# Reshaping a minibinder against a NadR/Ttd14 AAA domain

The surface this binder covers is mostly helices and the loops beside them, with exposed aromatic and aliphatic side chains among many charged ones. It belongs to a NadR/Ttd14 AAA domain-containing protein from a Flavobacteriales bacterium.

Target sequence: MEKFVITGAPGTGKTSIINHLKTKGYNCVDEISREIISEQIASDGEILPWKNLSAFSERVFKLRESQLINSKNTLIFFDRGIVDIDAYMKLDRLEIPKHLEESIKKNRYNTEVFYTPIWKEIYINDEERKESIEQAKQIEKKILSSYTLYDYQLIKVPKGNVEERANFILSHIKKNRNIAIN

Starting binder, 74 residues: SERERLLELIRKAASTSSLMNHVIIYIYELTGDEKLRKDMYDAYEKGVKENGEPPSKEEADELTRAIREVLAEN

Modelled complex:
């Protein structure tokens, strides 16, 4: 399986790693939620988390599901996966529709899922920021729990600059596969 | 002020959606405004803790416009 998810709490550098991989010529699928949010804000649309969370979650899920199903069997990195939507719906106390749960079980990424952990250097160390770190940890915990629930193996991306983090991912993949991009 | 109203609306929306965290990052990436980022996170955190009343339909539409206006200024 050549379809790898990179996940993590917001603000942990995930998007920067994805962008770096793109500059190195790797196939990457961008996060869709921000694209939908941007489109709906520009058009005064209704499919926004603060307007219709269930419809938003379904739209994001369907687009990511389609990307997973229709992607070629080549090395591809996904900026979050369909399992992330399970995590966010549970954080917001939404019941996961049965068809989404069934789709997650059926449509698989590589068993190894990379995640960008929270660390203190991301957040300014003051009284007002302690609660922000705690909330990010709650999101991280739910994401990791959802991936574990669906039998994925979580691989922590170590601290470092964007290049070091991207190289960790690539090196890990090379150890498990005989594929090189060049 | 426009900034104050935006923060009030983010605070309300945060009580009903953890995805507001992604919205704040989106706004920061487009504006580069570090003070706004801090203020939005503070409002978000307060909204989550309060677990208060969700925004009305009118307030939700207002939030969308407020975000668009902030982005248009930058």

Every structure and outcome here is computed, and none has been confirmed by experiment. Each mutant makes substitutions in the best binder so far, the incumbent, and is compared with it.

## 1. p.Ile25Thr + p.Lys49Arg

Carrying p.Ile25Thr + p.Lys49Arg, the binder is predicted to bind about as well as the starting design, which stays the incumbent. The binder's Arg49 keeps the salt bridge to target Glu131, while the smaller Thr25 gives up contact with target Pro10. That contact looks dispensable.

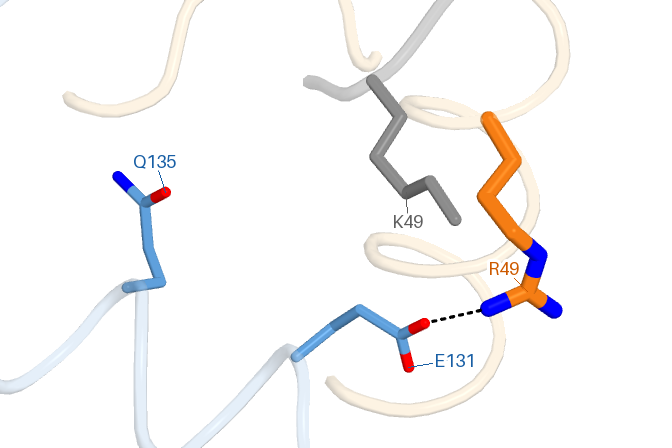
Binder p.Lys49Arg beside target Glu131 and Gln135, with the old side chain gray, the new one orange and target residues blue. Here and below, any dashes link polar atoms that lie close in one sampled model; the description keeps to bonds found in a majority of the models.

## 2. p.Asp42Asn + p.Arg68Thr

Predicted binding under p.Asp42Asn + p.Arg68Thr is impaired. The binder's Asn42 replaces a like-charge encounter with target Glu128 by a hydrogen bond, which seems harmless. I suspect Thr68: it still touches target Ile41, but loses arginine's hydrogen bond to that backbone and its salt bridge to target Asp44.

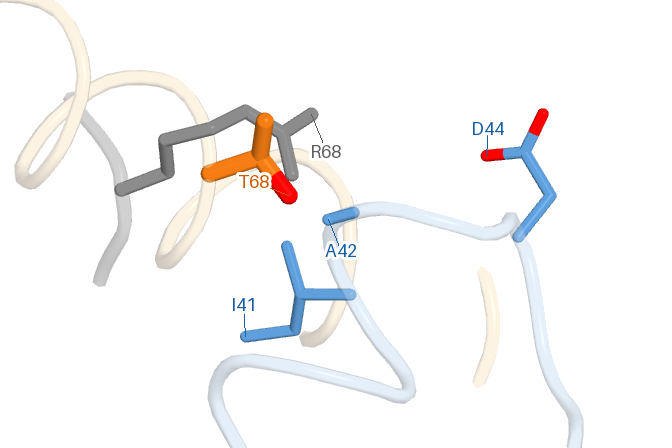
Binder p.Arg68Thr with target Ile41, Ala42 and Asp44.

## 3. p.Glu45Asn + p.Leu63Met

Swapped into the incumbent, p.Glu45Asn + p.Leu63Met boosts modelled binding, and both are carried forward. In binder helix 3, Asn45 removes a negative charge beside target Glu131, still hydrogen-bonds to target Ser132 and adds contact with target Gln135. Binder Met63 rests against target Trp50, as leucine did. Relief of repulsion is plausible, though neither substitution is tested alone.

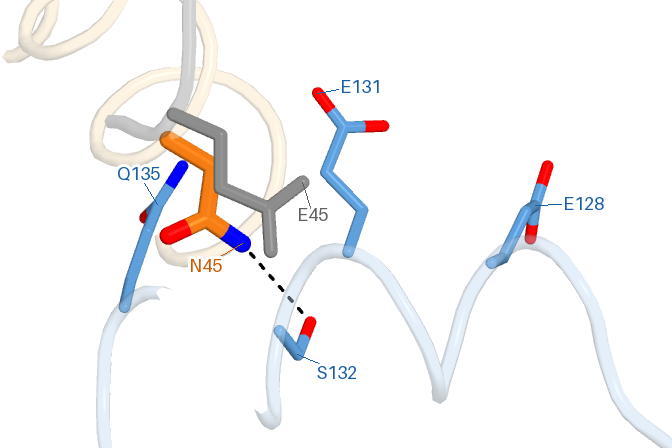
Binder p.Glu45Asn with target Glu128, Glu131, Ser132 and Gln135.

## 4. p.Glu29Gln + p.Thr64Tyr

I read p.Glu29Gln + p.Thr64Tyr as a large predicted loss. No reliable complex emerges, so I can only reason from the incumbent. Glutamine would forfeit the salt bridge to target Arg34, and tyrosine may be too bulky where threonine meets target Ile41.

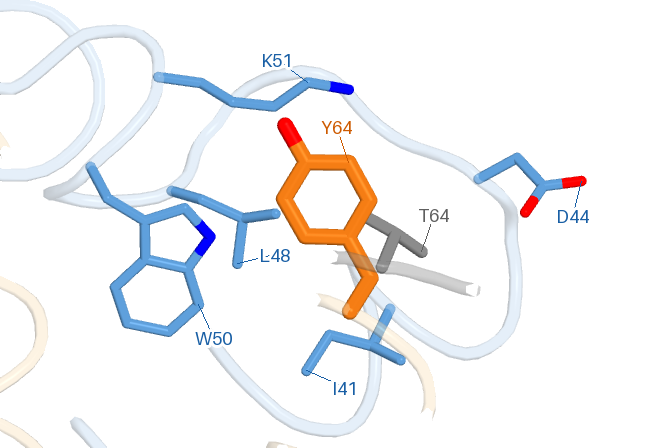
Binder p.Thr64Tyr with target Ile41, Leu48 and Trp50.

## 5. p.Ser18Trp + p.Ile67Arg

With p.Ser18Trp + p.Ile67Arg, the binder is expected to be far weaker, and its placement becomes uncertain. The incumbent's Ser18 hydrogen-bonds to target Asp92, and its Ile67 lies against target Ile41 and Trp50. Either a large ring at the small polar site or a charge at the greasy one could be responsible.

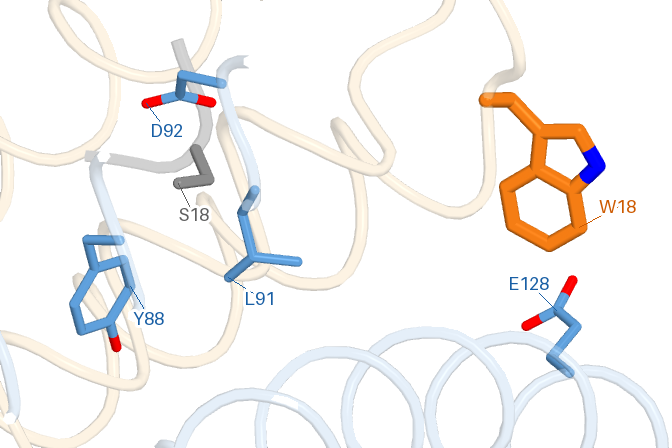
Binder p.Ser18Trp, laid onto the earlier design's pose, with target Tyr88, Leu91 and Asp92.

## 6. p.Pro55Val + p.Arg68Pro

Computed binding under p.Pro55Val + p.Arg68Pro is severely impaired. Binder Val55 loses a glancing contact with target Trp50. Binder Pro68, like threonine earlier, touches target Ile41 without arginine's polar links, and it may also distort helix 4 because proline lacks a backbone amide hydrogen.

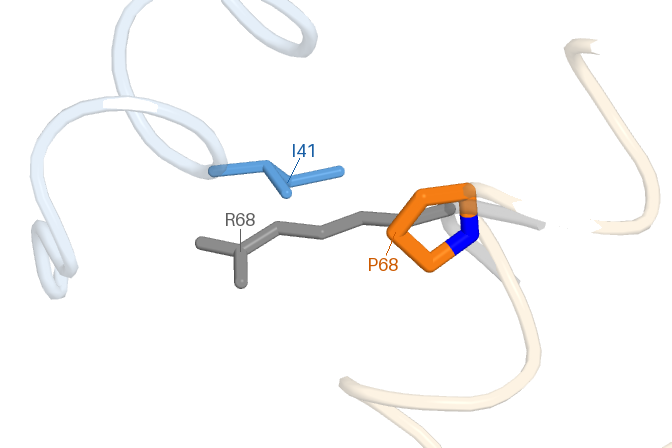
Binder p.Arg68Pro beside target Ile41, with the old binder laid onto the new pose.

## 7. p.Glu29Lys + p.Asp61Tyr

Introducing p.Glu29Lys + p.Asp61Tyr weakens predicted binding. Binder Lys29 faces target Arg34 with a like charge where there was a salt bridge. Binder Tyr61 gains a hydrogen bond to target Glu46 but surrenders the salt bridge to target Lys51. The lost ion pairs probably outweigh the new contact.

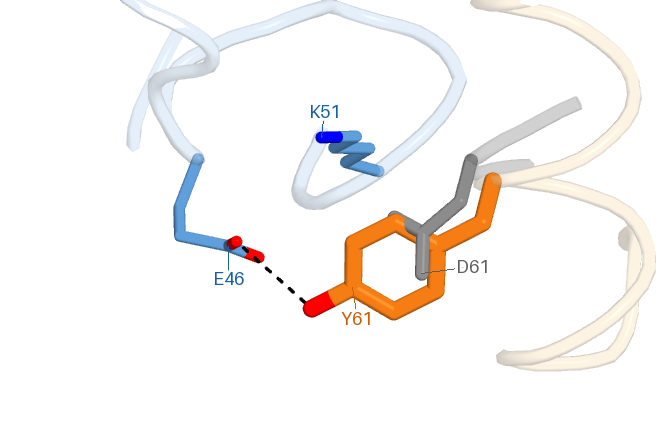
Binder p.Asp61Tyr with target Glu46 and Lys51.

## 8. p.Leu19Lys + p.Glu29Asp

The way I see it, p.Leu19Lys + p.Glu29Asp is a loss for modelled binding. In binder helix 2, Leu19 sits among target Pro49, Leu53, Phe56 and Tyr88. Lysine loses the aromatic contacts, suggesting that charge suits this patch poorly. Binder Asp29 keeps the salt bridge to target Arg34 but, being shorter, no longer lies against it.

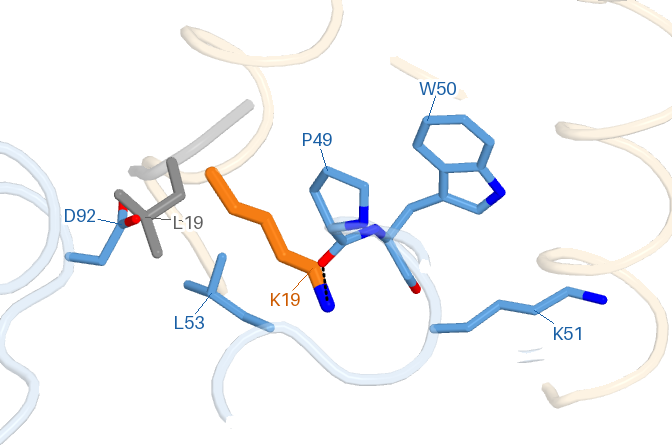
Binder p.Leu19Lys with target Pro49, Leu53 and Asp92, the old binder laid onto the new pose.

## 9. p.Leu19Met + p.His22Phe

Carrying p.Leu19Met + p.His22Phe, the binder is predicted to be stronger and becomes the incumbent. Its Met19 keeps leucine's partners and also reaches target Ser57 and Met89. Its Phe22 retains histidine's contact with target Ser33 and adds target Phe56 and Tyr88. Together they appear to fill the hydrophobic patch more completely.

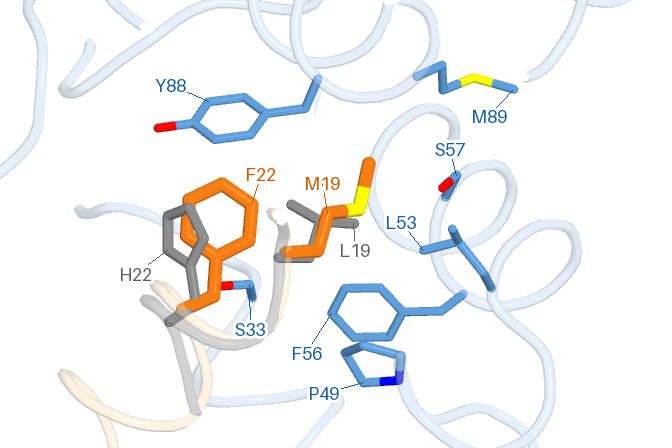
Binder p.Leu19Met + p.His22Phe with target Ser33, Phe56, Ser57, Tyr88 and Met89.

## 10. p.Phe22Arg + p.Tyr26Phe

Expected binding under p.Phe22Arg + p.Tyr26Phe falls sharply. Binder Phe26 keeps tyrosine's neighbours and adds target Ile41. Binder Arg22 still meets target Phe56 and Tyr88 but leaves Ser33, while binder Met19 loses target Ser57 and Tyr88. Charge among those rings is my likelier culprit.

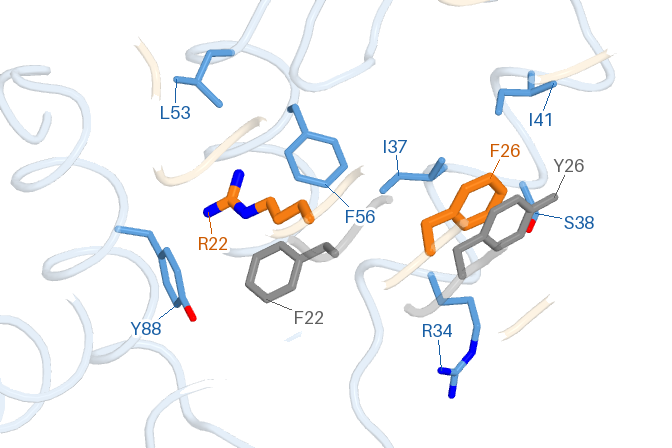
Binder p.Phe22Arg + p.Tyr26Phe with target Arg34, Ile37, Ile41, Phe56 and Tyr88.

## 11. p.Thr16Ser + p.Met19Phe

Swapped in, p.Thr16Ser + p.Met19Phe hardly alters predicted binding, so the incumbent stays. Binder residue 16 only grazes target Leu53 and Asp92 either way. Binder Phe19 keeps methionine's contacts and adds target Ile85, so the site apparently accepts a ring without rewarding it.

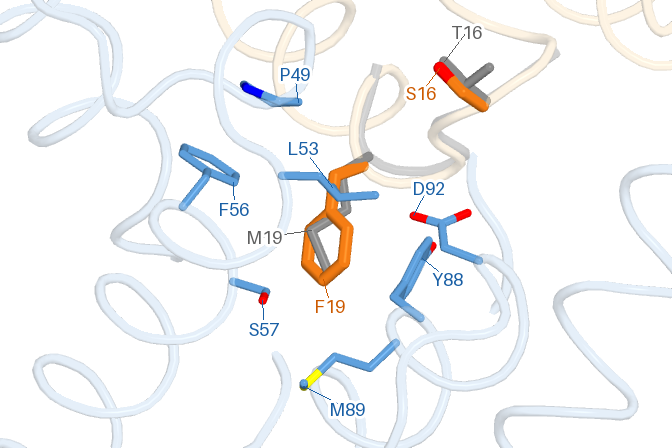
Binder p.Thr16Ser + p.Met19Phe with target Leu53, Phe56, Tyr88 and Asp92.

## 12. p.Ile25Glu + p.Pro55Leu

I take p.Ile25Glu + p.Pro55Leu as a computed gain, and both are kept. From a binder loop, Leu55 settles against target Trp50, which neither proline nor the earlier valine held steadily. Binder Glu25 merely brushes target Pro10. Leucine's reach is the tempting explanation, but binder Ser17 and Asn21 also gain hydrogen bonds, to the target's Pro49 backbone and Tyr88 respectively.

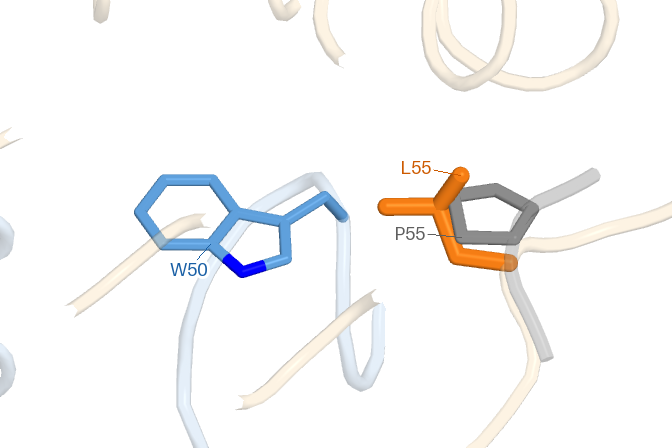
Binder p.Pro55Leu with target Trp50.

## 13. p.Leu30Lys + p.Lys35Glu

With p.Leu30Lys + p.Lys35Glu, the binder is expected to roughly match the incumbent, and neither is kept. These positions make no lasting contact with the target before or after, which probably explains their tolerance of new charges.

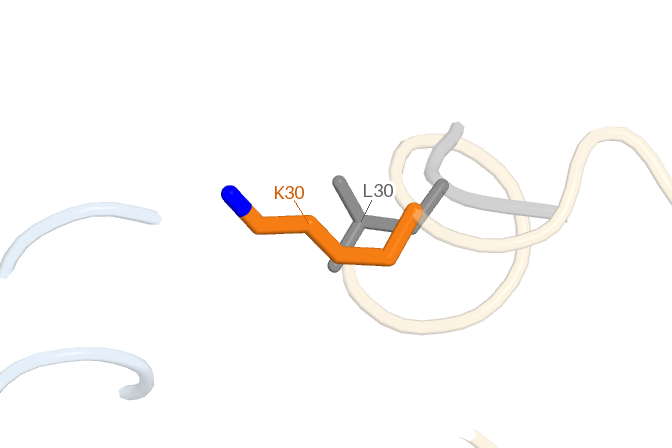
Binder p.Leu30Lys, with no target residue close enough to draw.

## 14. p.Leu30Lys + p.Asp42Ser

Modelled binding under p.Leu30Lys + p.Asp42Ser is preserved, leaving the incumbent in place. Binder Lys30 again stays off the target. Binder Ser42 removes the like charge near target Glu128 and makes no stable contact, so that repulsion seems to cost little.

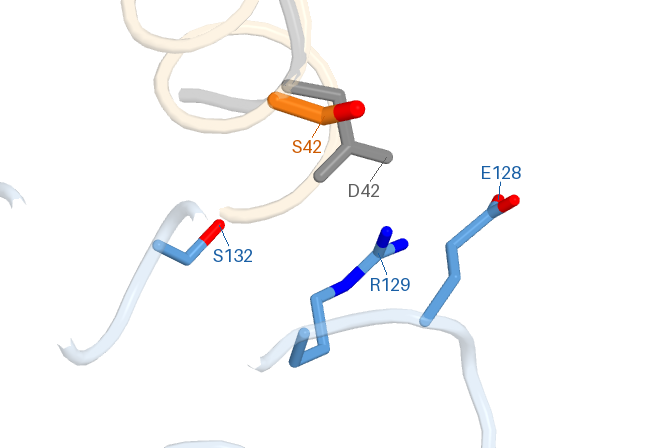
Binder p.Asp42Ser with target Glu128, Arg129 and Ser132.

## 15. p.Ile24Val + p.Asp42Ser

Introducing p.Ile24Val + p.Asp42Ser leaves predicted binding about the same, and the incumbent stands. Binder residue 24 has no steady target partner in either form. This time binder Ser42 hydrogen-bonds to target Glu128, without evident benefit.

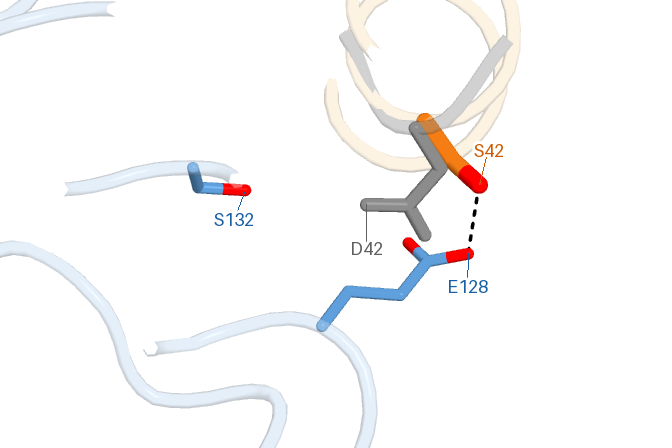
Binder p.Asp42Ser with target Glu128 and Ser132.

## 16. p.Phe22Tyr + p.Ile67Leu

To my eye, p.Phe22Tyr + p.Ile67Leu is a large loss for predicted binding. Binder Leu67 keeps target Ile41 and Trp50. Binder Tyr22 stays by target Glu31 but trades the target's Ser33, Arg80 and Tyr88 for Phe56 and Val60. The hydroxyl may displace the ring, although the contacts alone do not explain so steep a drop.

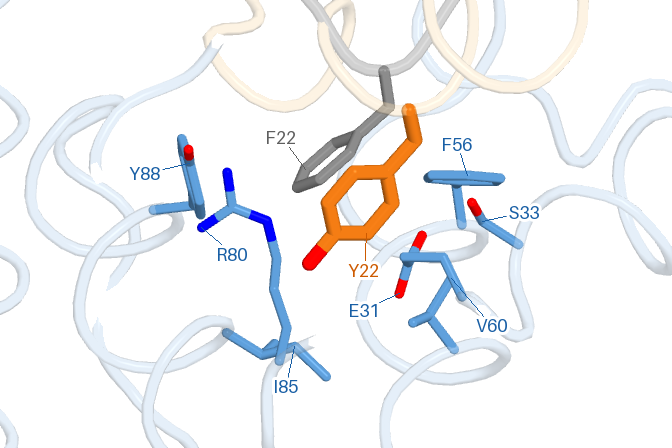
Binder p.Phe22Tyr with target Glu31, Ser33, Phe56, Val60, Arg80 and Tyr88.

## What this target wants

The best design is mutant 12, predicted to bind far better than the start, with a confidently modelled interface. It carries p.Leu19Met + p.His22Phe + p.Ile25Glu + p.Glu45Asn + p.Pro55Leu + p.Leu63Met.

Final binder: SERERLLELIRKAASTSSMMNFVIEYIYELTGDEKLRKDMYDAYNKGVKENGEPLSKEEADEMTRAIREVLAEN

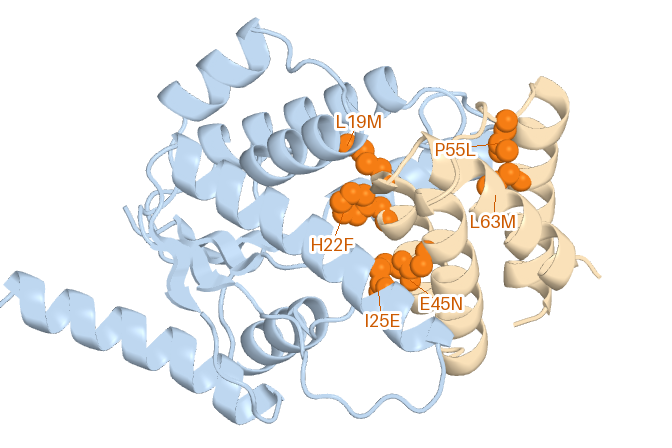
The final complex, with the target pale blue, the binder pale orange and side chains that differ from the start as orange spheres.

The predictions favor hydrophobic cover for the target's exposed rings. Around target Phe56 and Tyr88, that means methionine or phenylalanine at binder position 19 and phenylalanine at 22. Around target Trp50, it means binder Leu55, Met63 and Ile67.

They also favor matched polar partners: binder Ser18 with target Asp92, binder Glu29 with target Arg34, binder Asp61 with target Lys51, binder Arg68 with target Asp44, and a neutral binder Asn45 by target Ser132. Binder positions 24, 30, 35 and 42 look tolerant of what was tried.

Because substitutions came in pairs, individual blame remains an inference. Still, the predictions argue against positive charge at binder positions 19, 22, 29 and 67, bulky rings at 18 and 64, a hydroxyl on the ring at 22, and a short side chain or proline in place of Arg68.